# Mutating a nanobody against the Hyd HECT domain

The target came from the HECT domain of Hyd, an E3 ubiquitin-protein ligase of Drosophila melanogaster.

Target sequence: FNDESSEGPDKLLKFKKWFWSIVEKMNIMERQDLVYFWTGSPALPASEEGFQPLPSVTIRPADDSHLPTANTCISRLYIPLYSSKSILRSKMLMAIKSKNFGFV

Starting nanobody: EVQLVESGGGVVQPGGSLRLSCAASGFTSITFLEYWYRQAAGIERELIARINLDGTTTYVDSVKGRFTISRDNSENTMYLQMNSLRAEDTGLYYCAKLVLIGPVLGLEIIWGQGTLVTVSS

The target site included helical residues between Leu12 and Trp38, strand residues Ser56, Val57 and Ile59, and loop residues such as Phe1, Pro42, Leu44, Leu54 and Pro55. Numbering runs sequentially along each chain and follows no antibody scheme.

Each variant was made from the best design so far, called the reference, and compared with it. All structures and binding effects here were computed, and only experiments could confirm them.

## 1. G102K

G102K, in CDR3, was predicted to be strongly beneficial. The starting nanobody could not be placed reliably on the target, whereas the variant settled with Lys102 against the target's Trp20. Lysine's long aliphatic stem can lie along an indole ring, and replacing glycine may also have steadied the loop. This variant became the reference.

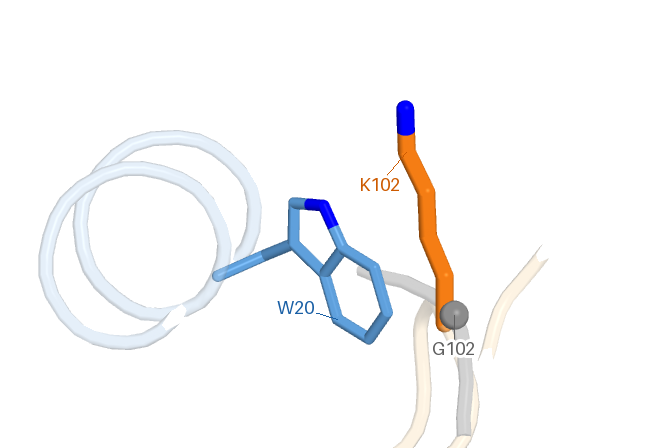
G102K beside target Trp20, with the old residue in gray, the new side chain in orange and the target in blue. The close-ups each come from a single predicted structure, whose polar contacts are dashed; the text counts only contacts that most of the models share.

## 2. T28S

With T28S in CDR1, the nanobody was predicted to bind far worse. Thr28 had only grazed the target's Trp20, yet serine left the complex without a dependable arrangement. So light a contact hardly explains the loss, though threonine's branched side chain may have helped shape CDR1. Thr28 stayed.

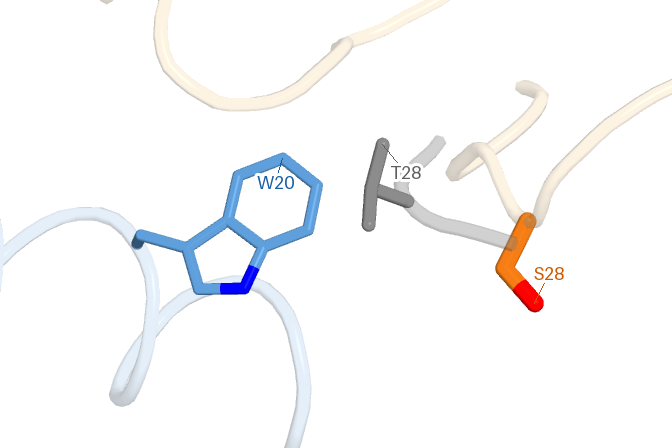
T28S beside target Trp20.

## 3. P103E

The CDR3 mutation P103E was predicted to be beneficial. Pro103 had just brushed the target's Lys16, while Glu103 rested against neighboring Lys17. No salt bridge was modelled, so the gain may have come from better packing or from releasing proline's backbone constraint. The reference became G102K+P103E.

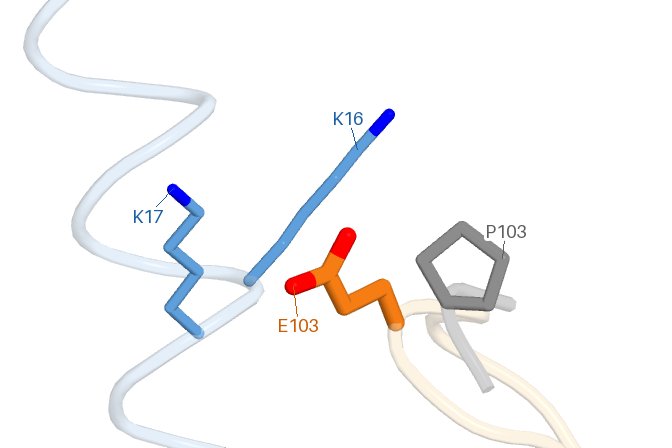
P103E with target Lys16 and Lys17.

## 4. I109V

Further along CDR3, I109V was predicted to be neutral. Ile109 had contacted the target's Leu44, Phe51 and Leu54, and the shorter valine kept only Phe51. Elsewhere, some contacts lapsed while the nanobody's Leu47 reached target Leu44 and Pro45, perhaps in compensation. The mutation was not carried forward.

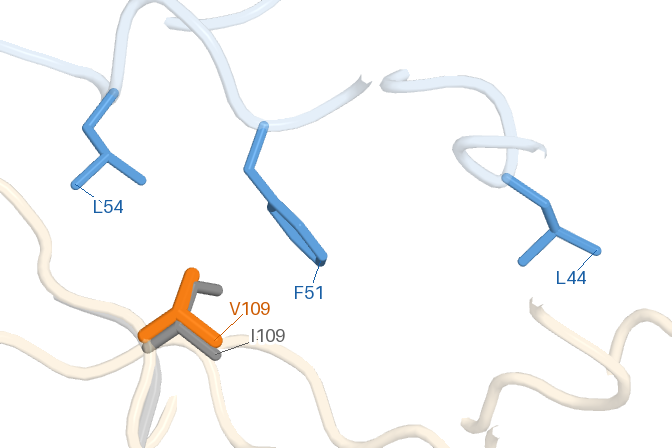
I109V with target Leu44, Phe51 and Leu54.

## 5. L105F

L105F, also in CDR3, was predicted to be deleterious. Leu105 had nestled among the target's Phe1, Phe15, Lys16, Phe19, Val57 and Ile59, with a main-chain hydrogen bond to Val57. Phenylalanine lost that bond and lay against target Phe1, Leu13, Lys16, Lys17 and Trp20. The rigid ring probably fitted this largely hydrophobic pocket poorly, drawing the loop off the strand. Leu105 was retained.

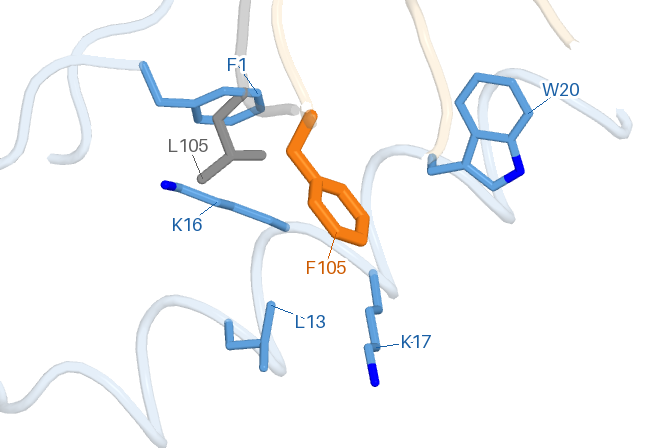
L105F with target Phe1, Leu13, Lys16, Lys17 and Trp20, the old binder superposed on the new pose.

## 6. E103F

Predicted binding was essentially unchanged by E103F in CDR3. Phe103 kept glutamate's contact with target Lys17 and added Lys16 and Trp20. Since an uncharged ring served as well as an acid, charge appeared dispensable here; both residues replaced proline and reached the target's Lys17. The reference kept Glu103.

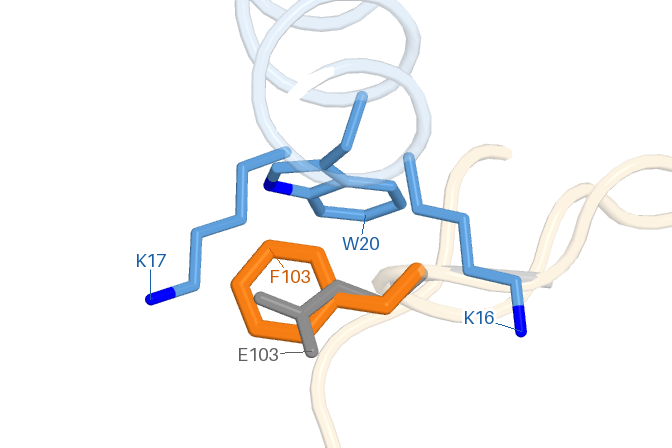
E103F with target Lys16, Lys17 and Trp20.

## 7. R50W

R50W, in CDR2, was predicted to be deleterious, though with some doubt. Arg50 had donated a hydrogen bond to the backbone of target Pro42, whereas tryptophan leaned on target Ala46. The nanobody's Tyr35 moved from Leu44 to Ala46 on that loop, and its Tyr37 gained hydrogen bonds to the loop's backbone. These replacements may not have made up for what was lost, and Arg50 remained.

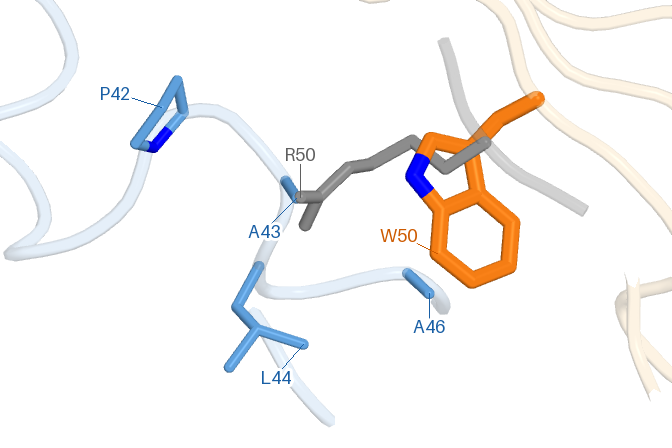
R50W with target Pro42, Ala43, Leu44 and Ala46.

## 8. L33I

The variant carrying L33I in CDR1 was predicted to bind better. Leu33 had lightly touched the target's Val35 and Pro42, and Ile33 merely skimmed Val35, so the contacts do not explain the gain. Branching nearer the backbone might have favored a useful CDR1 conformation. The reference became L33I+G102K+P103E.

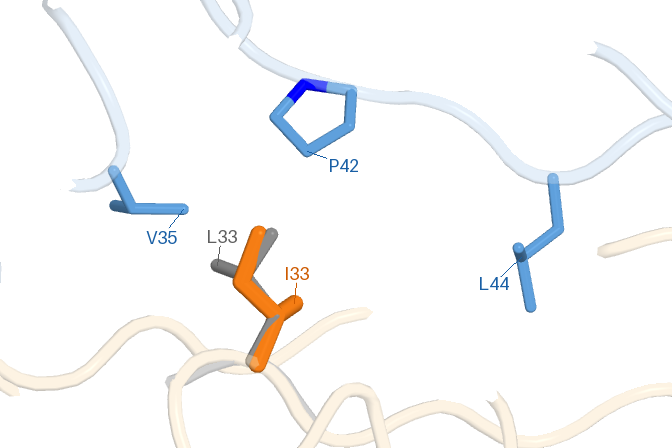
L33I with target Val35, Pro42 and Leu44.

## 9. L107F

In CDR3, L107F was predicted to be strongly deleterious. Leu107 had sat against the target's Trp38 and Pro55, forming a backbone-to-backbone hydrogen bond with the latter. Phenylalanine kept Trp38 and reached target Phe19 and Val57, but lost Pro55 altogether.

The nanobody also shifted, separating its Phe32 from target Val23 and Arg31 and bringing its Glu44 near the like-charged target Glu49. As at position 105, an aromatic ring seemed too bulky to preserve the backbone pairing. Leu107 stayed.

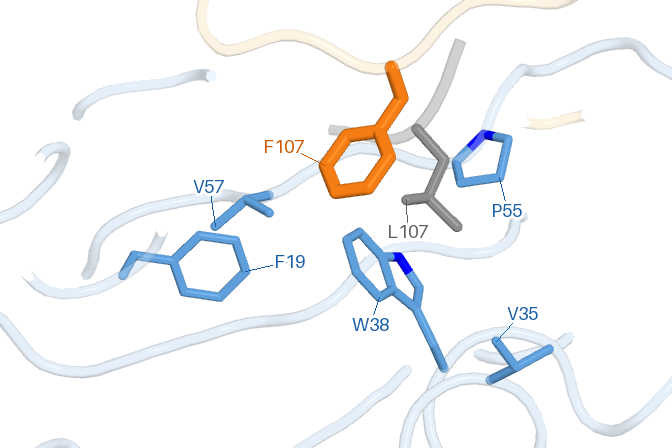
L107F with target Phe19, Val35, Trp38, Pro55 and Val57.

## 10. K102R

K102R in CDR3 made no appreciable difference to predicted binding. Arginine lay against the target's Trp20, as lysine had. Both are long, positively charged residues suited to an aromatic face, which plausibly made them interchangeable where glycine offered no side chain. The reference retained Lys102.

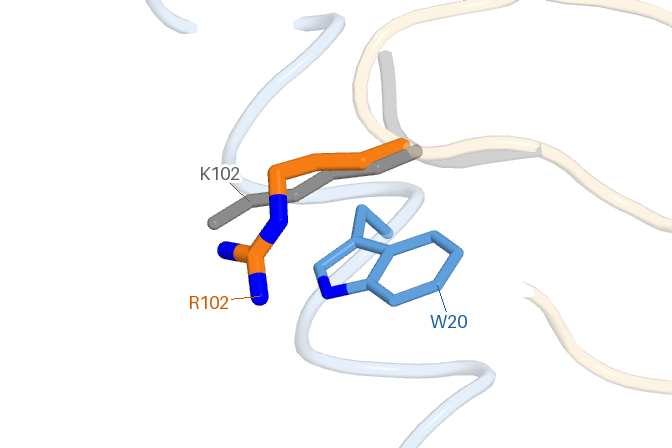
K102R beside target Trp20.

## 11. L53Y

The CDR2 variant L53Y was predicted to bind worse. Leu53 had contacted the target's Arg31 and Gln32, and its backbone had hydrogen-bonded to Gln32. Tyrosine kept Arg31 but exchanged Gln32 for Ile28. The larger ring probably fitted this helix less well, and a new salt bridge between nanobody Arg45 and target Glu48 did not rescue the variant. Leu53 was kept.

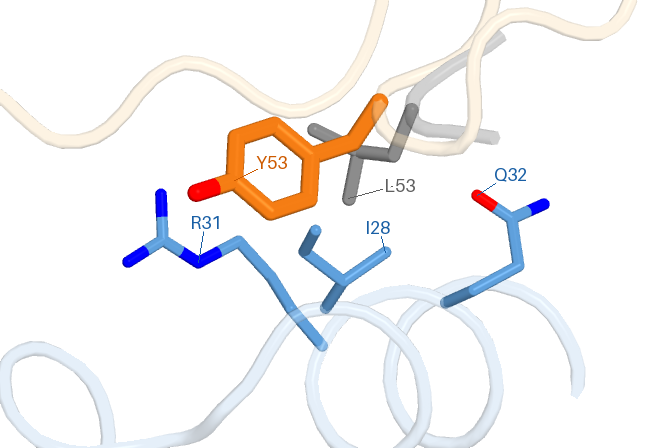
L53Y with target Ile28, Arg31 and Gln32.

## 12. E103F

E103F, now in a reference containing Ile33, was again predicted to be neutral. Phenylalanine preserved glutamate's contact with target Lys17 and also met Trp20. Seeing the same outcome in both backgrounds strengthened the inference that this position needed no negative charge and gained little from extra aromatic surface. Glu103 remained.

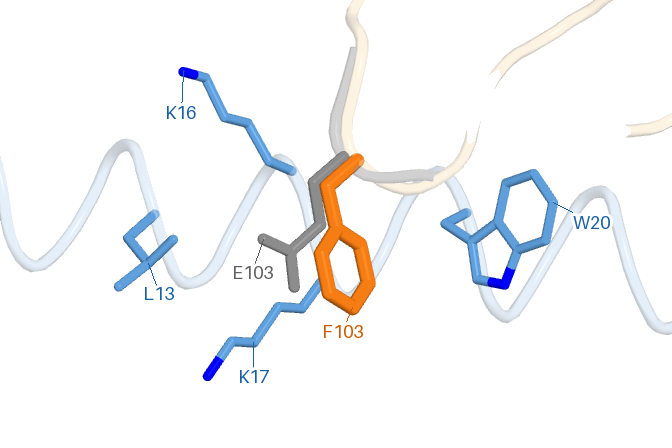
E103F with target Leu13, Lys16, Lys17 and Trp20.

## 13. I30Y

Introducing I30Y into CDR1 gave a nanobody predicted to bind far worse. Ile30 had fitted among the target's Trp20, Val23, Glu24 and Arg31, but with tyrosine no reliable binding mode emerged. A space suited to a compact aliphatic group may have been unable to accept a long ring with a polar tip. The reference was unchanged.

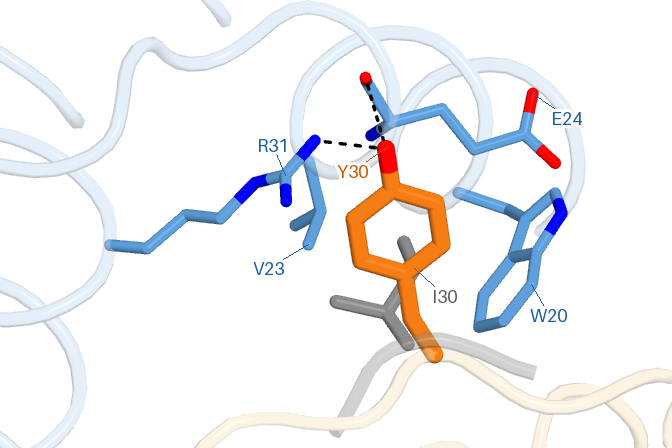
I30Y with target Trp20, Val23, Glu24 and Arg31.

## 14. I33V

I33V, in CDR1, was predicted to be deleterious. It traded isoleucine's faint contact with target Val35 for an equally faint one with Pro42. The nanobody's Phe32 left target Val23 and its Leu53 lost the hydrogen bond to target Gln32, but both changes had also accompanied the neutral K102R, so the contacts give no clear explanation. Valine shares isoleucine's branch point and leucine shares its size, suggesting that both features mattered. Ile33 stayed.

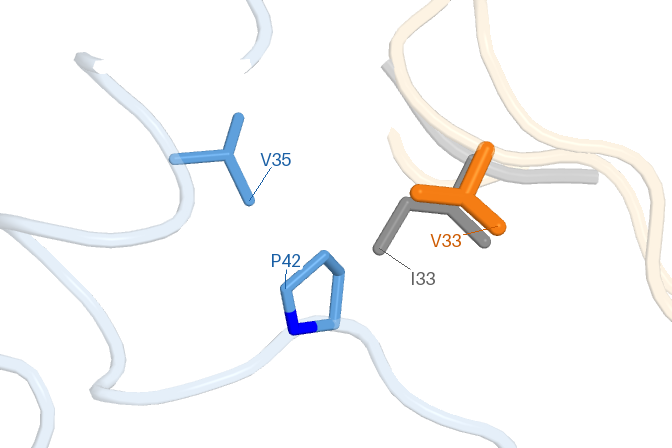
I33V with target Val35 and Pro42.

## The resulting design

The best design overall was L33I+G102K+P103E. It had a confidently modelled interface and was predicted to bind far better than the starting nanobody.

Final sequence: EVQLVESGGGVVQPGGSLRLSCAASGFTSITFIEYWYRQAAGIERELIARINLDGTTTYVDSVKGRFTISRDNSENTMYLQMNSLRAEDTGLYYCAKLVLIKEVLGLEIIWGQGTLVTVSS

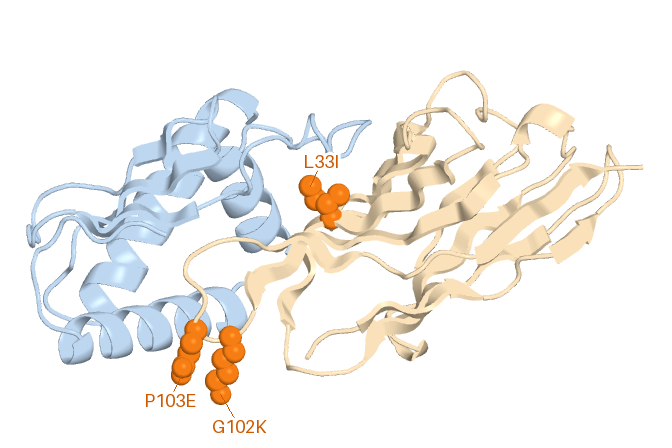
The final complex, with the target in pale blue, the nanobody in pale orange and the side chains of L33I+G102K+P103E as orange spheres.

## What this target wants from a binder

The predictions favored a largely hydrophobic interface carried by CDR3 and CDR1. In CDR3, Leu105 and Leu107 combined aliphatic packing with backbone hydrogen bonds to the target's Val57 and Pro55, respectively. The target's Trp20 was surrounded by nanobody Thr28, Ile30, Leu100 and Lys102, and arginine served equally well at 102. Nanobody Phe32 and Leu53 covered the helical surface around target Arg31. Leu100 and Phe32 were never varied, so their preferences remained untested.

Among the nanobody's lighter contacts, the predictions preferred threonine to serine at 28, isoleucine to leucine or valine at 33, and probably arginine to tryptophan at 50. They accepted glutamate or phenylalanine in place of proline at 103, and isoleucine or valine at 109.

Above all, the predictions argued against glycine at binder position 102, serine at 28, and aromatic rings in place of the fitted aliphatic side chains at 30, 53, 105 and 107. Side chains that suited the available space and preserved backbone hydrogen bonds were favored over added bulk.